# Minibinder mutants against an actinomycete Roadblock/LAMTOR2 domain-containing protein

Target, a Roadblock/LAMTOR2 domain-containing protein from Actinomycetes: MAQNPILTELRSLRDQVTGVMETAVATVDGLLVVADTDGARPEVLSALAAATLGLGKRTGAEVGMGDLREVVIRCRGGYVIVYAVGRMGLLAVLADEGLDVPRLHVESRPTVERLDALLTQGSLN

Starting minibinder and first template: MSKEERKKLRKEFLYSLIGYQVERMIELAKDEKVRKEAIEFIEAVKKGESAEKLIEILKKIYEKLEDEGDSDMARDARNIIRAIQLLDEEDNN

Predicted structure:
Amino acid sequence: MAQNPILTELRSLRDQVTGVMETAVATVDGLLVVADTDGARPEVLSALAAATLGLGKRTGAEVGMGDLREVVIRCRGGYVIVYAVGRMGLLAVLADEGLDVPRLHVESRPTVERLDALLTQGSLN
Amino acid sequence: MSKEERKKLRKEFLYSLIGYQVERMIELAKDEKVRKEAIEFIEAVKKGESAEKLIEILKKIYEKLEDEGDSDMARDARNIIRAIQLLDEEDNN
């Protein structure tokens, strides 16, 4: 009766936050670890999320405000939000224009902390 | 919203994200040739050029970033190339 605890976290986030369409956990190099999707190819989101985070880290380094925690891209049709998860991972969220942003803010912090712990247990050491 | 409409909306949104990322490369690139190629990419998207053409332009950007030793941004370009390849494969299935 094996469970994927990372997938459980992703499903919980979708259940708690209105507007979430697709989520993925990936490495900072863009390699998919786990996704919660309705049949779309999650490797697209993982690759683009890694690029988003990489370019965001470049910007953050130039302004000298410390380590990047997240990038929020808001477009007419929705959001892409990418959270750094430890040093080697990321959480990507694709959401429609009805995203409950305050709820995502509240739920994402503990989710990222739990994902960091899970990825560390999974031999990223 | 139907599955087909949702799939189309997702693709359009992800291509908008790709455009944003390439625009960020314009702002962050140190080499004028990278900036010129990134502008070419944006114009190709506006013209509705094929995925193959878009990938061709991004490969030039990737190679120039590798030549400059900017391995972090080169990796970002490679990830964008992979995303376009995957999106194009979805259309062909």

The structures and binding effects described here may be plausible, but all are computed rather than measured.

## Q21V

True or false: Q21V would boost the binder's predicted affinity for the target.

False; predicted affinity goes down. Gln21, in binder helix 1, hydrogen-bonds to the target's Thr52 and Leu48 backbone and rests against its Leu55. Valine only grazes target Ala51, Thr52 and Leu55. It cannot form those side-chain hydrogen bonds and is probably too short to compensate through packing. The template stays.

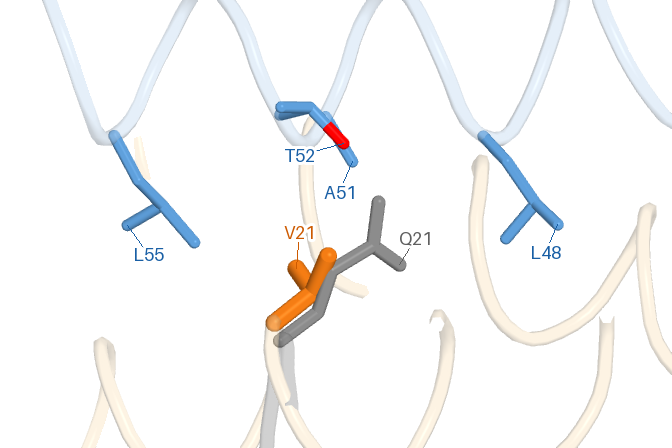
Q21V near target Leu48, Ala51, Thr52 and Leu55, with the old side chain gray, the new one orange and target residues blue. Each close-up shows one of several predicted models, with close polar atoms joined by dashes; the text follows the consensus of the predictions, so the two can differ.

## D76S/E90L

In what direction, if any, would D76S/E90L move predicted binding?

Sharply downward. Both positions lie in binder helix 4. Asp76 sits against target Ala51 and Gly54, whereas serine hydrogen-bonds to the Ala51 backbone and touches Leu55. Leu90 keeps glutamate's contact with target Arg41 and adds Ala40.

Elsewhere, binder Arg10 shifts its backbone hydrogen bond from target Arg41 to Ala40 and loses packing against Ala40 and Leu94. Binder Lys30 also approaches the like-charged target Arg58. These shifts may outweigh the new contacts, and the mutant is discarded.

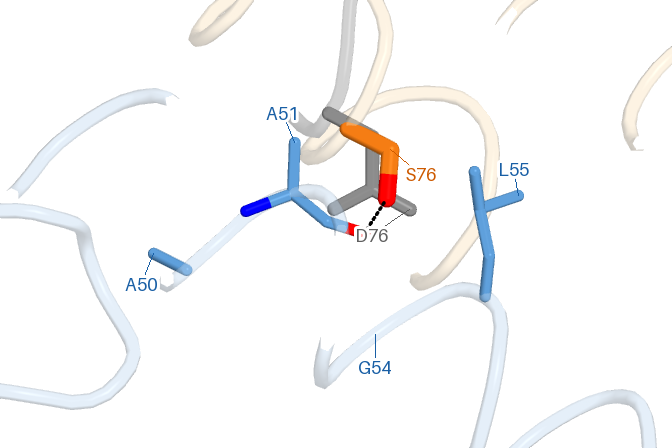
D76S beside target Ala50, Ala51, Gly54 and Leu55.

## R6K/R24I/M73E

Does R6K/R24I/M73E render the binder less effective at binding in the model?

Yes, far less effective, and no reliable complex emerges. In the template, which is retained, Arg6 of helix 1 forms a salt bridge with target Asp38. Arg24 in that helix brushes target Leu55, and Met73 in helix 4 lies against it. Putting a charged glutamate beside that leucine is a plausible cost, but the three replacements cannot be separated.

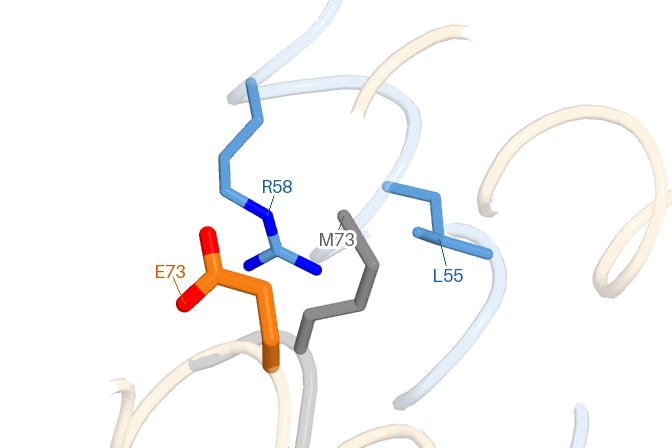
M73E near target Leu55 and Arg58.

## L17F/D76E

True or false: L17F/D76E would raise the computed affinity.

False; computed affinity falls steeply, and the binder's placement becomes uncertain. Leu17 in helix 1 normally fits between the target's helical Leu48 and its strand residue Val80, while binder Asp76 lies against target Ala51 and Gly54. Both replacements add bulk, so crowding at either site could be responsible. Neither is kept.

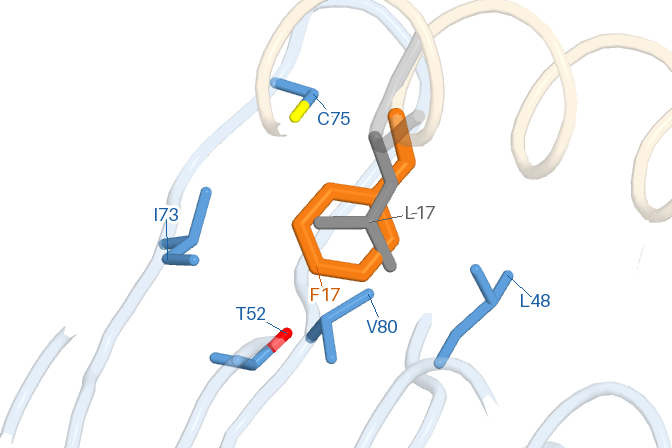
L17F among target Leu48, Thr52, Ile73, Cys75 and Val80.

## D76L/L86Q

Which way, if at all, would D76L/L86Q shift modelled binding?

Far downward, with no dependable docking arrangement. Leucine removes the charge at binder position 76, opposite target Ala51 and Gly54. Farther along helix 4, glutamine puts a polar group where Leu86 meets target Glu43 and Val44. Asp76 has now been changed to smaller, longer and nonpolar residues in poorly faring mutants, which suggests it suits its site, though each had a second replacement. The template is unchanged.

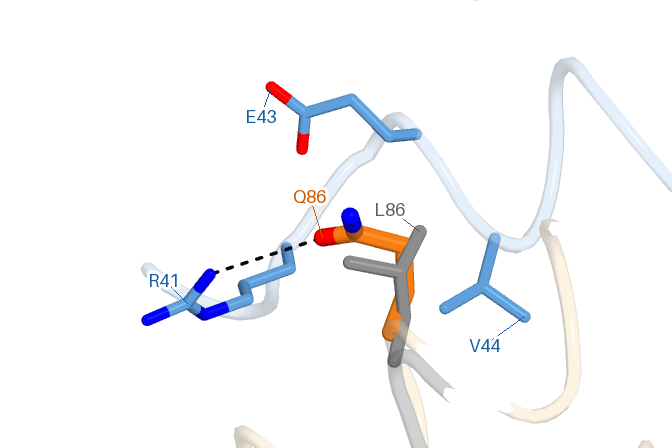
L86Q beside target Arg41, Glu43 and Val44.

## I18Q

Is I18Q predicted to make the binder less effective?

Yes, much less effective; the model cannot settle on a bound position. Ile18 in helix 1 touches target Leu48, as do binder Leu14, Leu17 and Ala83. A polar amide probably fits badly in this hydrophobic cluster. Since the replacement comes alone, the loss can be assigned to position 18, and isoleucine stays.

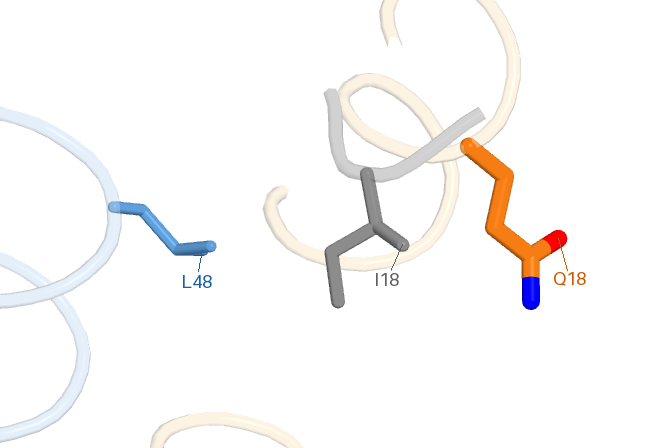
I18Q near target Leu48, with the mutant laid onto the template's pose.

## R10H/A83L

True or false: R10H/A83L would improve predicted affinity.

False; predicted affinity drops sharply, and no trustworthy complex is found. Arg10 in binder helix 1 pairs with target Glu22, hydrogen-bonds to the Arg41 backbone and leans on Ala40 and Leu94. Histidine is shorter and usually uncharged, so it is unlikely to do all this. Leucine may also be too large where Ala83, in helix 4, meets target Leu48. The template keeps both original residues.

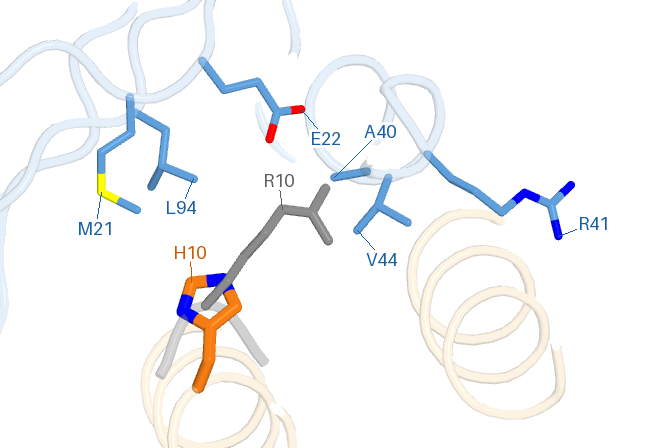
R10H near target Met21, Glu22, Ala40, Arg41, Val44 and Leu94, with the mutant laid onto the template's pose.

## E68L

In what direction, if any, would E68L move computed binding?

Upward, and this mutant becomes the template. Position 68 lies in binder helix 3, where neither glutamate nor leucine makes lasting contact with the target. A salt bridge appears between binder Lys30 and target Glu62. The benefit is presumably indirect, and the contacts do not establish its cause.

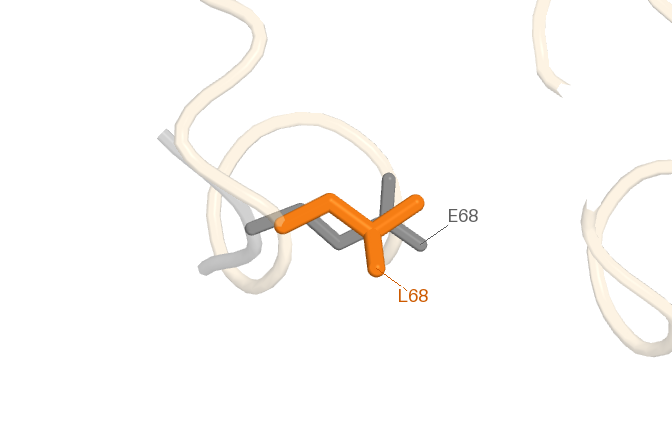
E68L, with no target residue close enough to be drawn.

## L14Y/Q21L/R82I

Does L14Y/Q21L/R82I weaken the binder's predicted hold on the target?

No, the predicted hold is stronger, and all three replacements enter the template. In helix 1, Tyr14 keeps leucine's contact with target Leu48 and extends to Val44. Leu21 gives up glutamine's hydrogen bonds but nestles against target Ala51, Thr52 and Leu55, which valine only grazed. In helix 4, Ile82 skims target Ala47, where arginine had no steady partner in the preceding template.

Binder Asp76 also gains target Leu55, while binder Arg10 and Phe13 lose packing against target Ala40 and Tyr79, respectively. Fuller coverage of the target's nonpolar helix face is a likely explanation, though no replacement can take sole credit.

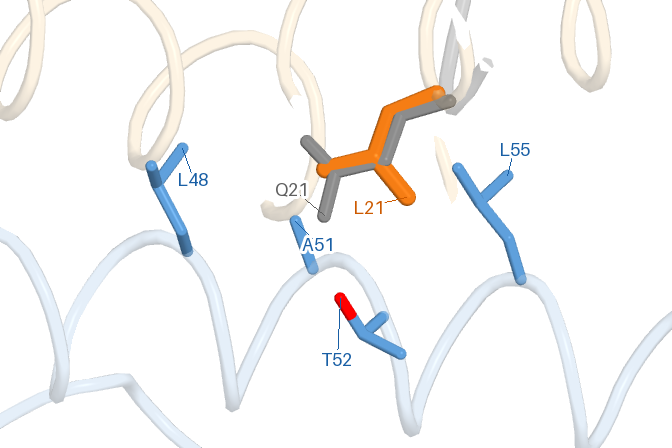
Q21L beside target Leu48, Ala51, Thr52 and Leu55.

## R10M/D70S/R75K

True or false: R10M/D70S/R75K would boost modelled affinity.

False; modelled affinity goes down, so the template stands. Met10 merely brushes target Leu94, losing arginine's salt bridge to Glu22 and its hydrogen bonds to the Ala40 and Arg41 backbone. Ser70, in a binder loop, gives up aspartate's salt bridge to target Arg58. Lys75 in helix 4 still pairs with target Asp29 but lacks arginine's packing there.

Binder Met73 picks up target Arg58, but binder Leu17 and Leu21 each lose some packing, and binder Glu89 loses its bridge to target Arg41. The loss of charge pairing probably contributes to the decline.

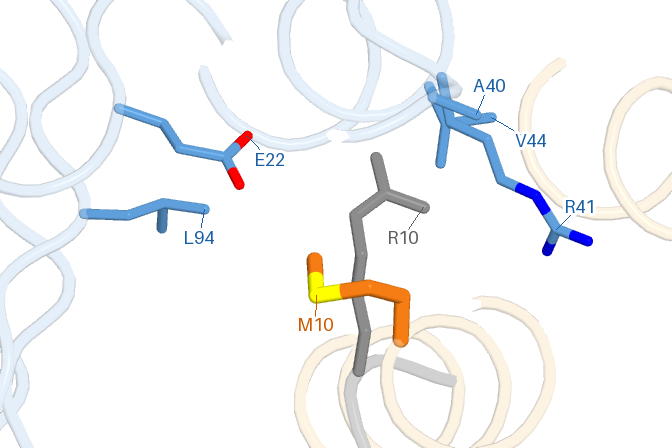
R10M near target Glu22, Ala40, Arg41, Val44 and Leu94.

## E43D

Where, if anywhere, would E43D move predicted binding?

Nowhere; it stays about put. This is the binder's own Glu43, in helix 2, and it has no stable contact with the target before or after replacement. Shortening a side chain away from the interface while keeping its charge would be expected to matter little. Glutamate is retained.

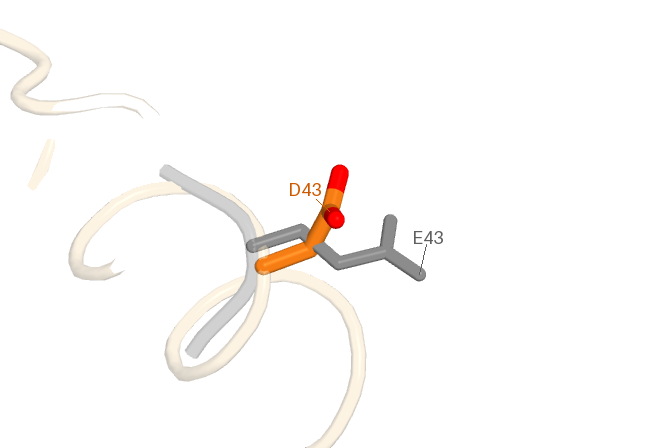
Binder replacement E43D, with no target residue near enough to be shown.

## L28M/A83I

Does L28M/A83I render the binder less effective in the prediction?

Yes, far less effective, with no convincing bound arrangement. Leu28, late in helix 1, rests on target Leu55 and Arg58, and methionine is a longer, more flexible substitute. Isoleucine adds branched bulk where binder Ala83 faces target Leu48. Together with the earlier mutant containing A83L, this suggests little room at position 83, although neither isolates it. Both replacements are dropped.

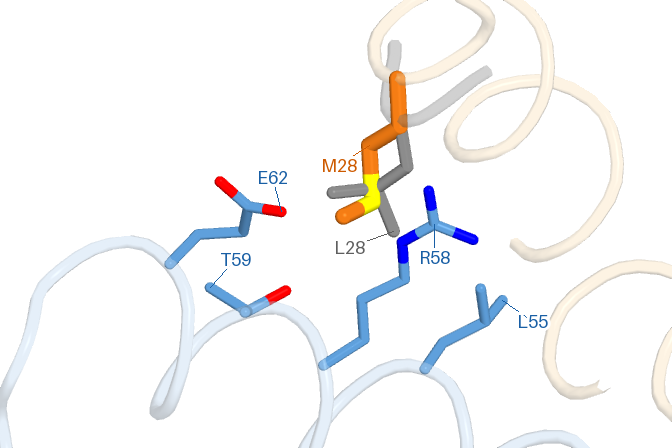
L28M near target Leu55, Arg58, Thr59 and Glu62.

## L28N/E90K

True or false: L28N/E90K would increase the expected affinity.

False; expected affinity decreases, and the template is kept. Binder Asn28 still touches target Arg58 but leaves Leu55, for which a polar amide is a poor partner. Binder Lys90 loses glutamate's contact with target Arg41, perhaps through charge repulsion. Binder Met73 gains target Arg58, but binder Asp76 slips off target Gly54 and Leu55, and binder Arg10 loses its hydrogen bond to the target's Arg41 backbone.

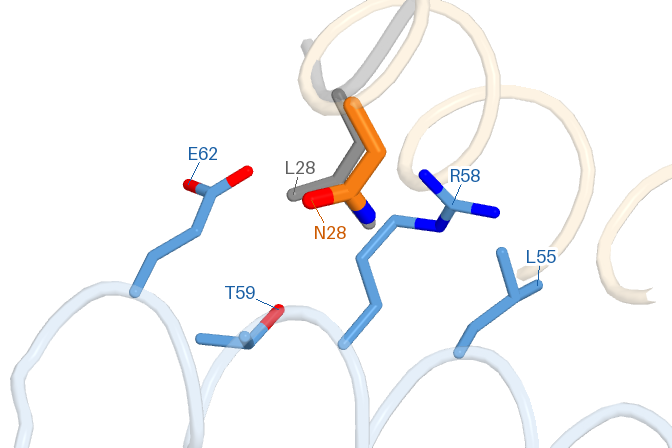
L28N near target Leu55, Arg58, Thr59 and Glu62.

## Y14N/L28S/D70K

In what direction, if any, would Y14N/L28S/D70K move modelled binding?

Steeply downward. Binder Asn14 keeps target Leu48 but loses Val44. Ser28 leaves both target Leu55 and Arg58, and Lys70 abandons the salt bridge to Arg58, whose charge it now shares. Binder Leu21 and Met25 also come away from target Leu55, and binder Arg10 from the target's Arg41 backbone.

Target Arg58 finds new partners in binder Met73 and Asp76, but these apparently cannot offset the lost hydrophobic packing. The mutant is set aside.

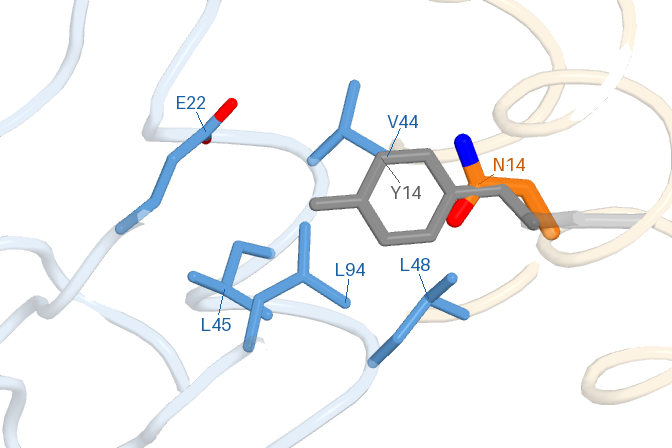
Y14N among target Glu22, Val44, Leu45, Leu48 and Leu94.

## F13M/E90L

Does F13M/E90L make the binder less effective by prediction?

No, more effective, and the pair joins the template. Phe13 in helix 1 touches target Cys75, Val80 and Leu94. The more flexible methionine keeps Leu94 and trades the others for Gly77, Gly78 and Tyr79. Binder Leu90 lies against target Arg41, as glutamate did.

The binder's N-terminal end also engages, with Met1 meeting target Asp96 and Arg6 touching Met21 and pairing with Asp38. Binder Arg10 loses its hydrogen bond to the target's Arg41 backbone. Helix 1 may be better seated, but the two effects are not separable. E90L also appeared in the poorly faring D76S/E90L, so its value is uncertain.

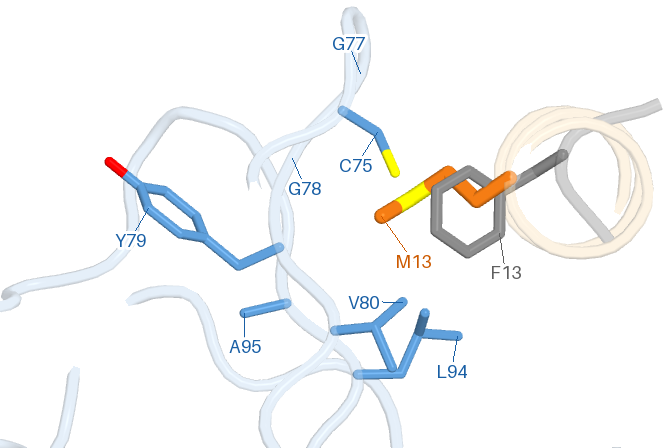
F13M among target Cys75, Gly77, Gly78, Tyr79, Val80, Leu94 and Ala95.

## K30N

True or false: K30N would boost predicted affinity.

False; predicted affinity stays roughly level, and lysine is kept. Asn30, in a binder loop, loses the salt bridge to target Glu62, while binder Leu86 gains contact with target Arg41. The bridge appears dispensable, which makes it a doubtful explanation for the benefit of E68L.

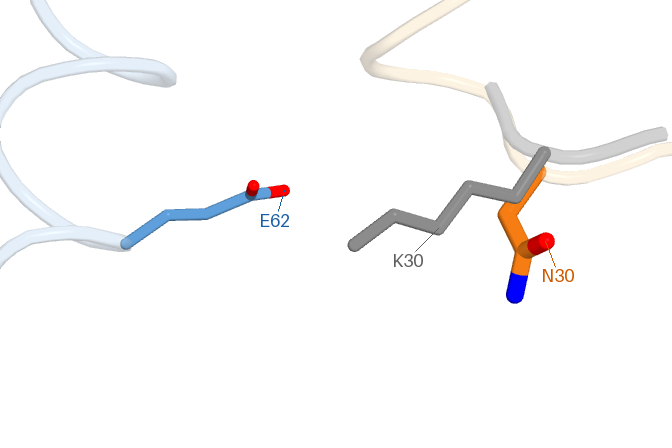
K30N near target Glu62.

## What the target wants

The best design carries F13M/L14Y/Q21L/E68L/R82I/E90L. It is predicted to bind far better than the starting design, with a confidently modelled interface.

Its sequence: MSKEERKKLRKEMYYSLIGYLVERMIELAKDEKVRKEAIEFIEAVKKGESAEKLIEILKKIYEKLEDLGDSDMARDARNIIIAIQLLDELDNN

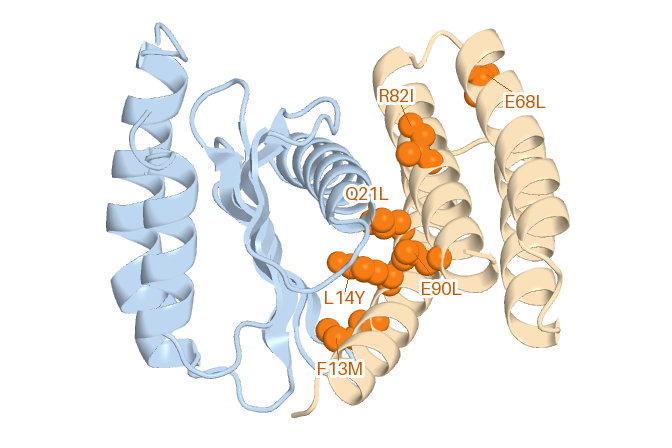
The whole final complex, with the target pale blue, the binder pale orange and side chains that differ from the start as orange spheres.

The predictions favor a hydrophobic core formed by binder helices 1 and 4 over the target helix bearing Val44, Leu48, Ala51 and Leu55. Binder Leu17, Ile18 and a small Ala83 surround target Leu48, while binder Leu21, Met25, Leu28 and Met73 cover target Leu55. Binder Leu86 and Leu87 meet target Val44. So does binder Tyr14, which in the final model also reaches target Leu45, Leu48 and Leu94 and hydrogen-bonds to Glu22. Binder Met13 lies along target Gly77 to Tyr79.

Around this core, the models favor complementary charges: binder Arg6 with target Asp38, Arg10 with Glu22 and Asp38, Asp70 with Arg58, Arg75 with Asp29, and Glu89 with Arg41. They also favor keeping binder Asp76, and leucine at binder position 68 even though it lies off the interface.

The clearest things to avoid in the binder, each tested alone, are a polar glutamine at 18 and a short valine at 21. Combined mutants also argue, less directly, against bulk at 17 or 83, polar residues at 14, 28, 73 or 86, lysine facing the target's arginines, and the loss of Arg10 or Asp70.